The binder covers a surface made mostly of β-strands, with a few adjoining loop residues, on a DUF961 domain-containing protein from Bacilli. The target sequence given here may be a single domain of that protein.

Target: MKYKLNLNNLLSTATEPTTKFIYENGEKTEKISGYAYRLLDLEFGEPVIVVLPKLKEIPVSTYVNVVNAIGTPYKNQNGAVLMSIKADDIRKAN

Starting design, an 84-residue minibinder: QKSVRLSKESAENLLSILKKALEGYKAVSVDISLDDETPIFVVPRSKNLSEKNKKEIKDILEKIVSKYLDEFVILFQPNAEPLN

Predicted complex (target, then binder):
Amino acid sequence: MKYKLNLNNLLSTATEPTTKFIYENGEKTEKISGYAYRLLDLEFGEPVIVVLPKLKEIPVSTYVNVVNAIGTPYKNQNGAVLMSIKADDIRKAN
Amino acid sequence: QKSVRLSKESAENLLSILKKALEGYKAVSVDISLDDETPIFVVPRSKNLSEKNKKEIKDILEKIVSKYLDEFVILFQPNAEPLN
Repeated sequence: MKYKLNLNNLLSTATEPTTKFIYENGEKTEKISGYAYRLLDLEFGEPVIVVLPKLKEIPVSTYVNVVNAIGTPYKNQNGAVLMSIKADDIRKAN
Repeated sequence: QKSVRLSKESAENLLSILKKALEGYKAVSVDISLDDETPIFVVPRSKNLSEKNKKEIKDILEKIVSKYLDEFVILFQPNAEPLN
């Protein structure tokens, strides 16, 4: 099940994006699956991690909107439930 | 031990029960993600959803769902809309 996420007016951080790699048979390959950006949702007081298909330079301390954010819920190894968020773009908000 | 997978039909019936139980909470919905072995109940979270109401909703869901499932998790996700 997938969810559309309306992620607007999030605060960009100075944190460099994390490169995500494709895994085959449980092993990391050298193929890149995307770039994870850490944003802050000040409305809910929570960090939000968004994966883009291509590396993009996002100005620090800038409010941004996430374009076409799609989330997939999953349970991690520790039993915590998380939302895996992929998007087309991150753009400066007004 | 192996988990009993929740059928699509049983999930729809459970959702109907949950939606009725939650109709007293304005702008609250619930959905079930069955992609994982463990059913994940997704509740969209608005800014107006207080911590008190979040706890009440969680308690209602756990009470009802525990009658049908031994294992499940609840996710409160800001600004989520299901895609079908």

Every structure and binding effect described here is predicted by computation, and none is measured. Each mutant carries one or more swaps in the binder and is compared with the working design, the best one so far.

What follows from swapping S to D at position 33, in strand 1, and P to K at position 78, in strand 3?

Prediction: The mutant is a poorer predicted binder. Neither it nor the starting design can be placed reliably on the target, so contacts cannot explain the difference. The starting design remains the working design.

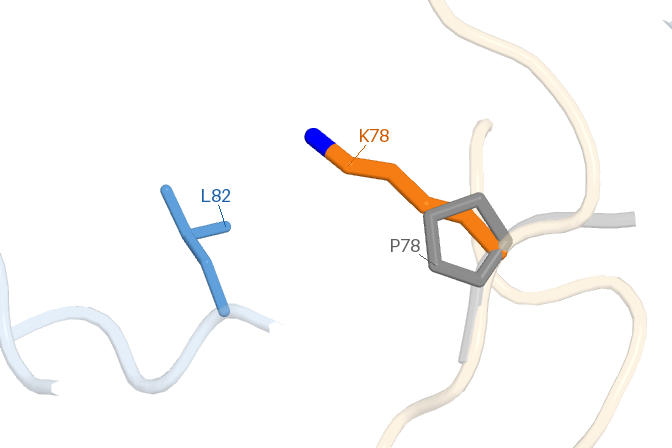
P to K at position 78 near target L82, with the old binder laid onto the new pose, the old side chain gray, the new one orange and the target blue. Here and below, any dashes link polar atoms that lie close in one sampled model; the text counts only contacts that most of the models share.

What about P to M at position 44, in strand 2, with E to T at position 81, in strand 4?

Prediction: By the model, this mutant is far more likely to bind. It takes up a definite position, with binder M44 against target Y3 and the backbone of binder T81 hydrogen-bonded to that of target K4. Proline lacks an amide hydrogen and fits poorly in most strands, so methionine may regularize strand 2 while giving the target's ring a nonpolar partner. This comparison alone cannot divide the credit. Both swaps are carried forward.

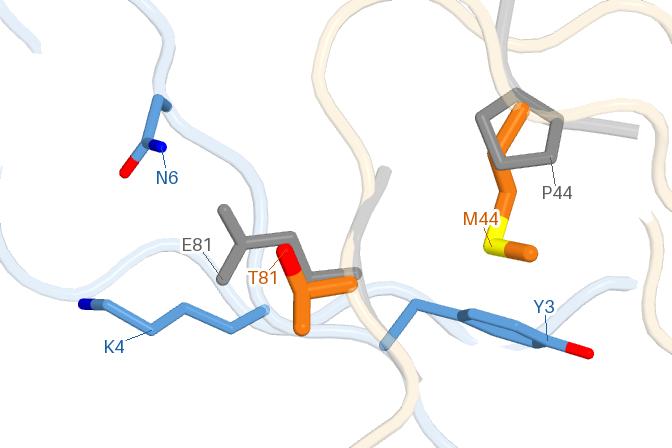
E to T at position 81 and P to M at position 44, with target Y3, K4 and N6.

How does the design respond to N to D at both positions 48 and 79, each in a loop?

Prediction: The modelled interface deteriorates sharply. Binder N48 rests on target F44, whereas D48 has no lasting contact. Binder D79 keeps the backbone hydrogen bond to target N6 but no longer packs against it. Although binder K47 reaches target F44, the salt bridge from binder R45 to target E46 is lost, as is packing by binder L75 and A80 on target M83 and Y3. The added negative charges may be unwelcome near target D41, E43 and E46. Neither swap stays.

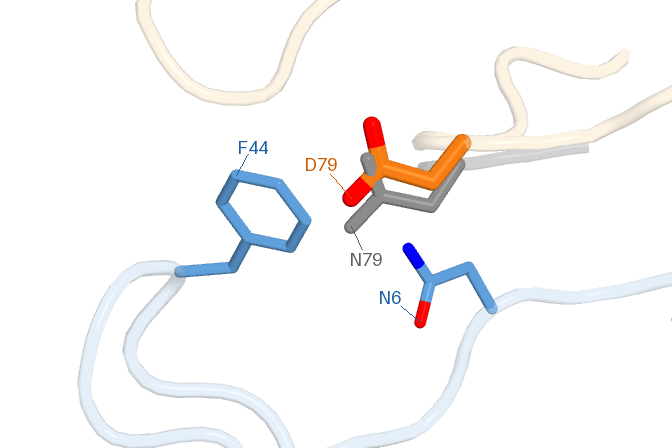
N to D at position 79, with target N6 and F44.

Does T to E at position 81, restoring the original residue, make a difference?

Prediction: Modelled binding is essentially unchanged. Either residue bonds to target K4 through the backbone, which presumably leaves room for different side chains. Because this mutant differs from the start only by binder M44, the earlier gain traces to that swap. The working design keeps T81.

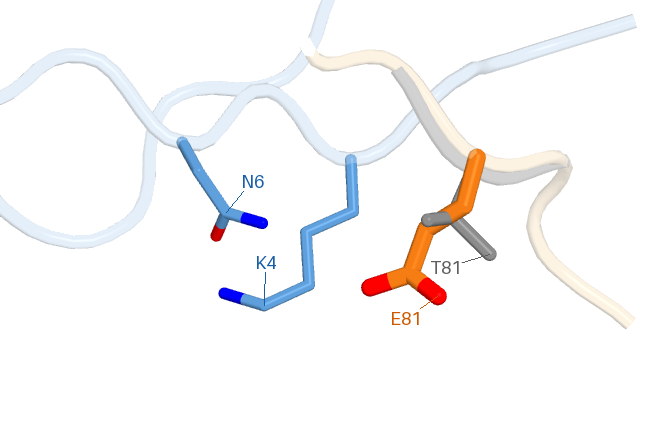
T to E at position 81, with target K4 and N6.

What happens with S to Y at position 33, D to W at loop position 35, and V to W at position 42 in strand 2?

Prediction: The result is a much poorer predicted binder, and it is discarded. In the working design, binder S33 grazes target M1, Y3 and P73, binder D35 hydrogen-bonds to the backbone of target M1, and binder V42 nestles against target Y3 and P73. The mutant has no dependable placement. Three bulky rings may overcrowd this region, though none can be blamed individually.

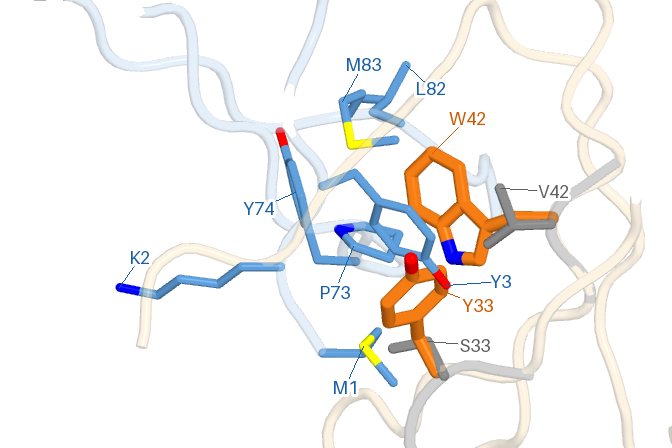
V to W at position 42 and S to Y at position 33, laid onto the earlier pose, with target residues including M1, Y3 and P73.

How do N to G at position 48, A to V at position 80 in strand 4, and L to I at loop position 83 fare together?

Prediction: Binding becomes less likely, by the model. Binder G48 only brushes target F44, and binder V80 meets target L5 where A80 meets target Y3. Binder I83 loses leucine's backbone bond to target K2 and its packing on target K2, Y3, K4 and I70. New contacts from binder N79 to target L7 and D41 suggest that the tail shifts, while binder R45 lets go of target F44 and E46. The working design stands.

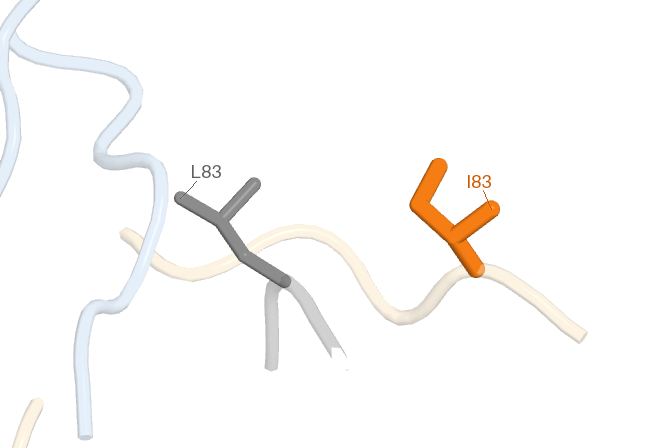
L to I at position 83, with the old binder laid onto the new pose.

What is the effect of L to V at position 75, in strand 3?

Prediction: The modelled interface deteriorates greatly. Binder L75 spans target V81 and M83, but V75 reaches only target V81. Valine is hydrophobic and suits strands, yet it is a carbon shorter, and this nonpolar patch appears to need leucine's reach. Leucine stays.

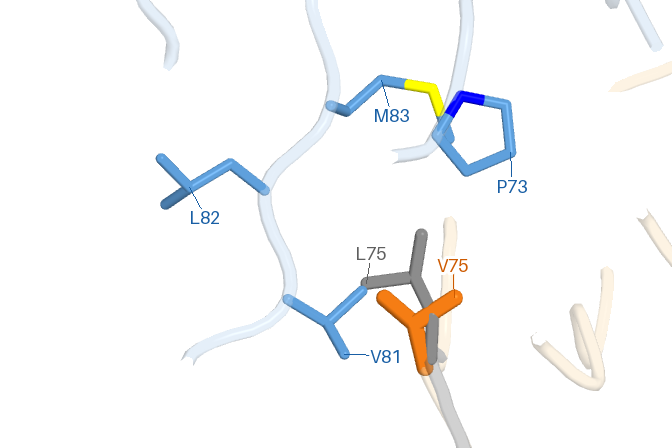
L to V at position 75, with target P73, V81, L82 and M83.

Where do S to E at position 33, N to D at position 48 and P to L at position 78 lead?

Prediction: The model rates this mutant far less likely to bind, so it is dropped. Binder N48 and P78 both lie against target F44 in the working design, and the mutant finds no trustworthy binding position. Altering both partners of that ring while adding negative charge may be responsible, but the effects cannot be separated.

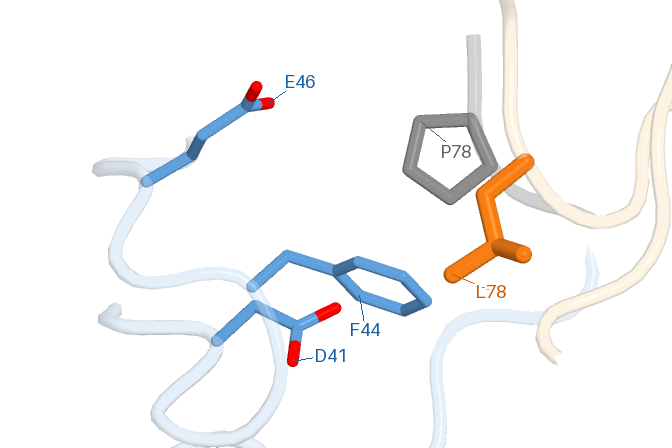
P to L at position 78, with target D41, F44 and E46.

What does N to M at position 79 do alone?

Prediction: It makes a far poorer predicted binder. Binder M79 retains both the backbone bond and the packing with target N6, so local contacts do not explain the drop. Farther away, binder R45 loses its salt bridge to target E46 and binder L75 leaves target M83. Asparagine readily adopts unusual backbone angles and may hold this loop in a shape that aligns its neighbours. It is retained.

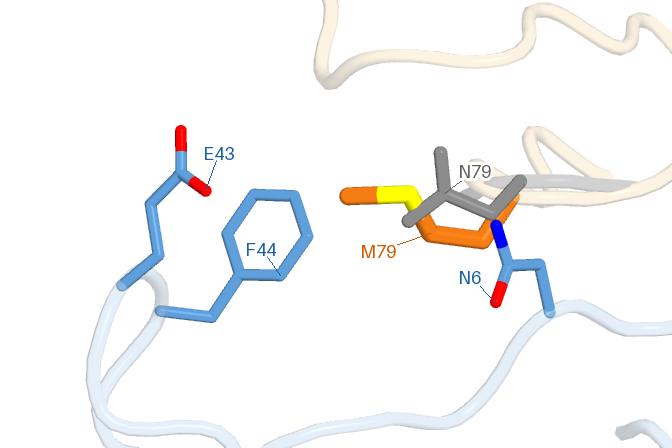
N to M at position 79, with target N6, E43 and F44.

What comes of D to G at loop position 36, N to P at position 48 and Q to A at position 77 in strand 3?

Prediction: The modelled interface deteriorates. Binder G36 lacks aspartate's hydrogen bond to the backbone of target K75. Binder Q77 covers target L5 and M83, whereas A77 only skims the latter. Binder P48 adds target E43 to the contact with F44, and a few contacts form elsewhere, but binder T38 loses its bond to target K75 and binder L75 loses target M83. The costs of trimming two side chains seem to dominate. The mutant is set aside.

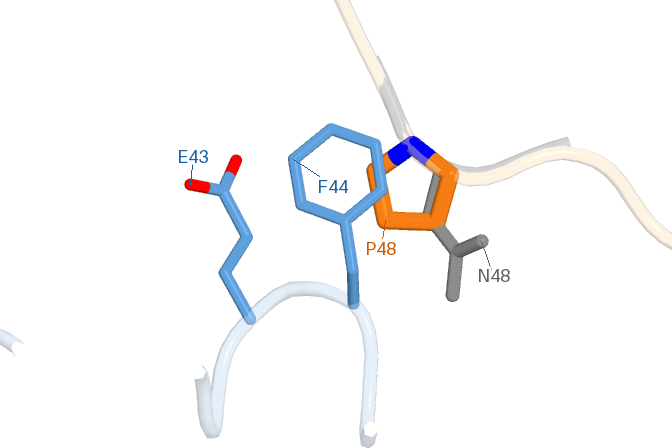
N to P at position 48, with target E43 and F44.

And N to P at position 48 by itself?

Prediction: This is a better predicted binder, and it becomes the working design. Binder P48 lies against both target E43 and F44, where asparagine meets only F44. Its ring offers a nonpolar face and may stiffen the loop. The preceding setback therefore points to the swap at position 36, at 77, or both.

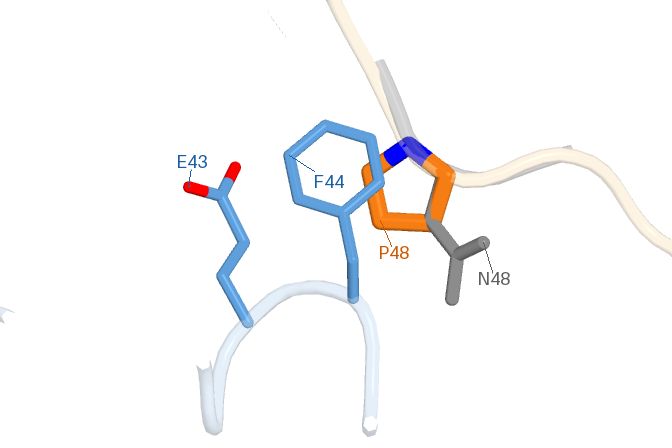
N to P at position 48 as a single swap, beside target E43 and F44.

How does the model judge A to L at loop position 27, with D to N at position 31 and I to S at position 32 in strand 1?

Prediction: It finds binding much less likely. Position 27 has no stable contact either way. Binder N31 keeps aspartate's hydrogen bond to target Y3 but not its packing, and binder S32 loses isoleucine's light touch on that ring. Binder D35 and D36 lose their bonds to the target backbone, and binder V42 leaves target P73. Removing a hydrophobic, strand-favoring isoleucine may unsettle the sheet, though that swap is not isolated. None is kept.

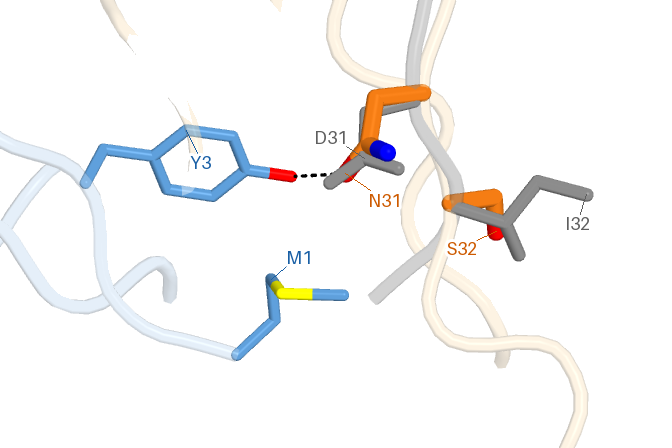
D to N at position 31 and I to S at position 32, with target M1 and Y3.

What results from S to D at position 33, V to D at position 73 in strand 3, and P to F at position 78?

Prediction: The mutant is about as likely to bind, by the model, and the working design is unchanged. Binder F78 reaches target L7, D41, F44, E46 and V48, where proline touches only F44. Binder D33 bonds to the backbone of target M1, and binder D73 adds a salt bridge to target K75. However, binder D36, I40 and V42 lose contacts with target K75, Y74 and P73, respectively. Those losses, or the cost of partly burying new charges, may cancel the gains.

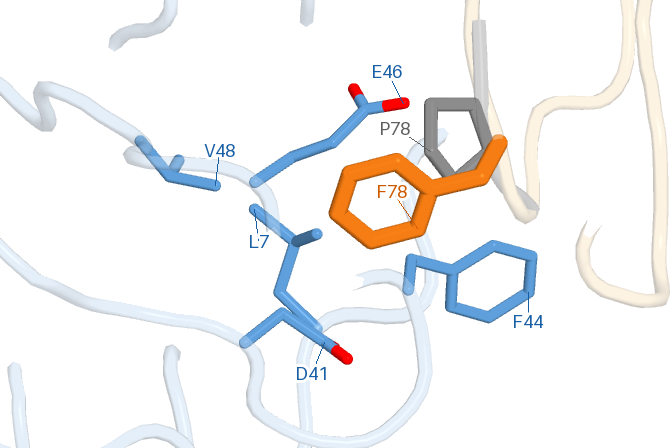
P to F at position 78, with target L7, D41, F44, E46 and V48.

What if S to A at position 16, in helix 1, accompanies L to I at position 83?

Prediction: The modelled interface holds level, and the swaps are not adopted. Position 16 makes no sustained target contact. Binder I83 reproduces leucine's backbone bond to target K2 and its packing on target K2, Y3, K4 and I70. Isoleucine can therefore fit, and its earlier detachment probably depends on the swaps that accompany it there.

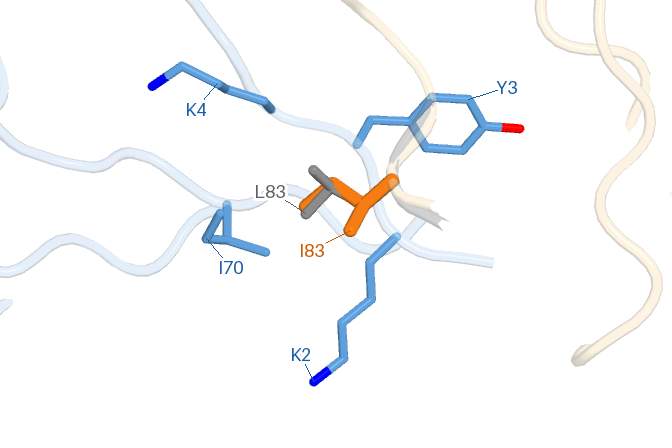
L to I at position 83, with target K2, Y3, K4 and I70.

How do I to Y at position 40 in strand 2, A to Y at position 80 and L to Y at position 83 turn out?

Prediction: They give a much poorer predicted binder and are rejected. In the working design, binder I40 fits against target P73, Y74 and V81, while binder A80 and L83 both touch target Y3. With tyrosines, no reliable arrangement emerges. These sites may lack room for large rings, although which swap matters most is unknown.

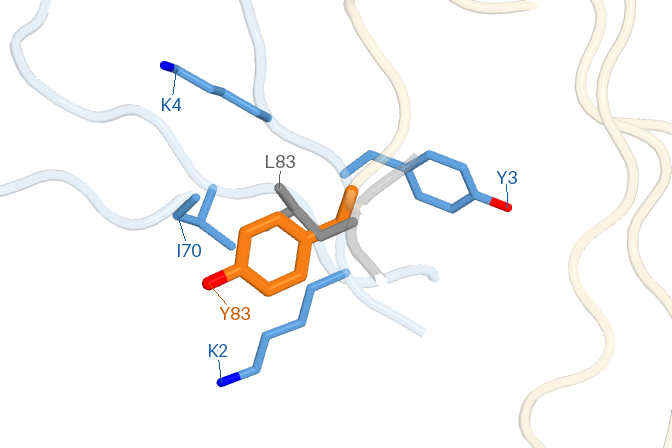
L to Y at position 83, with target K2, Y3, K4 and I70.

What is the outcome of I to F at position 40 with P to M at position 48?

Prediction: The modelled interface deteriorates severely. Binder F40 adds target K75 to isoleucine's contacts, but binder D36, V42 and L75 lose their holds on target K75, P73 and M83, respectively. Binder M48 keeps target F44 and gives up E43. The larger ring may displace its neighbours, and the loop may miss proline's rigidity. Both swaps are left behind.

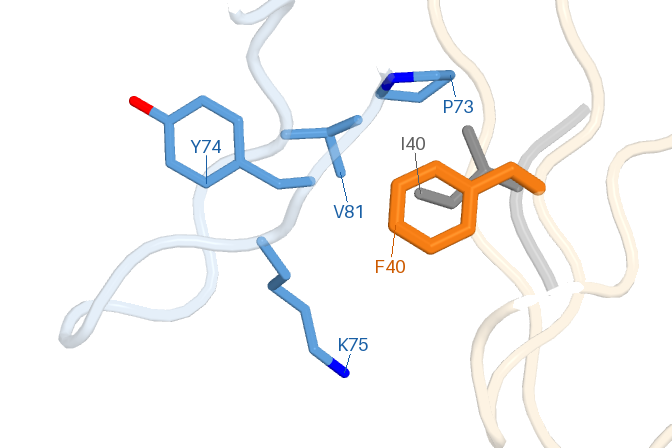
I to F at position 40, with target P73, Y74, K75 and V81.

What do Q to N at position 1, R to Y at position 45 in strand 2, and P to F at position 78 produce?

Prediction: The modelled interface improves, and all three swaps are kept. Position 1 makes no lasting contact before or after. Binder Y45 stays against target F44 and replaces arginine's salt bridge to target E46 with a hydrogen bond, while binder K54 now pairs with that charge. Binder F78 again spreads over target L7, D41, F44, E46 and V48. Binder L75 gains target P73 and L82, though binder A80 leaves target Y3. Fuller aromatic coverage around target F44 is a plausible cause, but no single swap can claim the gain.

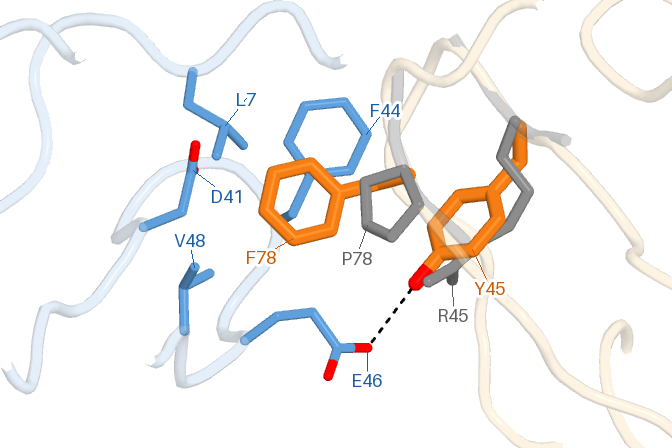
P to F at position 78 and R to Y at position 45, with target L7, D41, F44, E46 and V48.

This mutant is the best design overall, a far better predicted binder than the start, with a confidently modelled interface. It carries the new residues N1, M44, Y45, P48, F78 and T81.

Final design: NKSVRLSKESAENLLSILKKALEGYKAVSVDISLDDETPIFVVMYSKPLSEKNKKEIKDILEKIVSKYLDEFVILFQFNATPLN

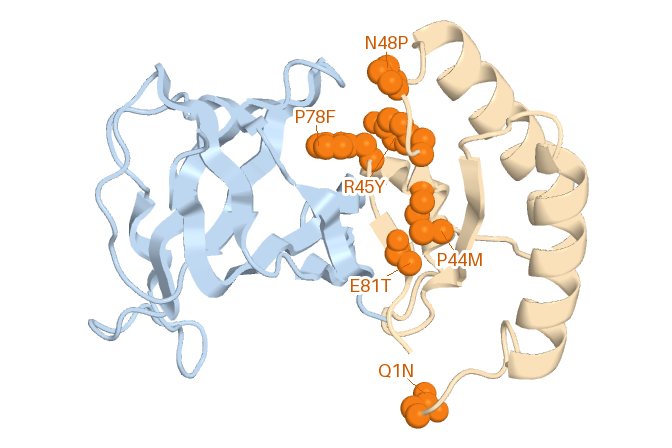
The whole final complex, with the target pale blue, the binder pale orange and the side chains that differ from the start as orange spheres.

The predictions favor a binder that lays well-sized nonpolar side chains across the target's strands. The clearest cases are methionine at position 44 against target Y3, leucine at 75 reaching target V81 and M83, and proline at 48 against target E43 and F44. Aromatic residues at 45 and 78 are favored in combination around target F44, while aliphatic residues at 40 and 42 cover target P73. Binder positions 79, 81 and 83 form backbone hydrogen bonds with target N6, K4 and K2. Asparagine is preferred at 79, threonine or glutamate serves at 81, and leucine or isoleucine fits at 83. Polar contacts complete the interface, from binder D31 to target Y3, D35 to target M1, T38 and E71 to target K75, and K54 to target E46.

The predictions disfavor shortening binder L75 or replacing binder N79. On the less certain evidence of combined swaps, they also disfavor acidic residues at 48 and 79, bulky rings at 40, 42, 80 and 83, and trimming binder I32, D36 or Q77.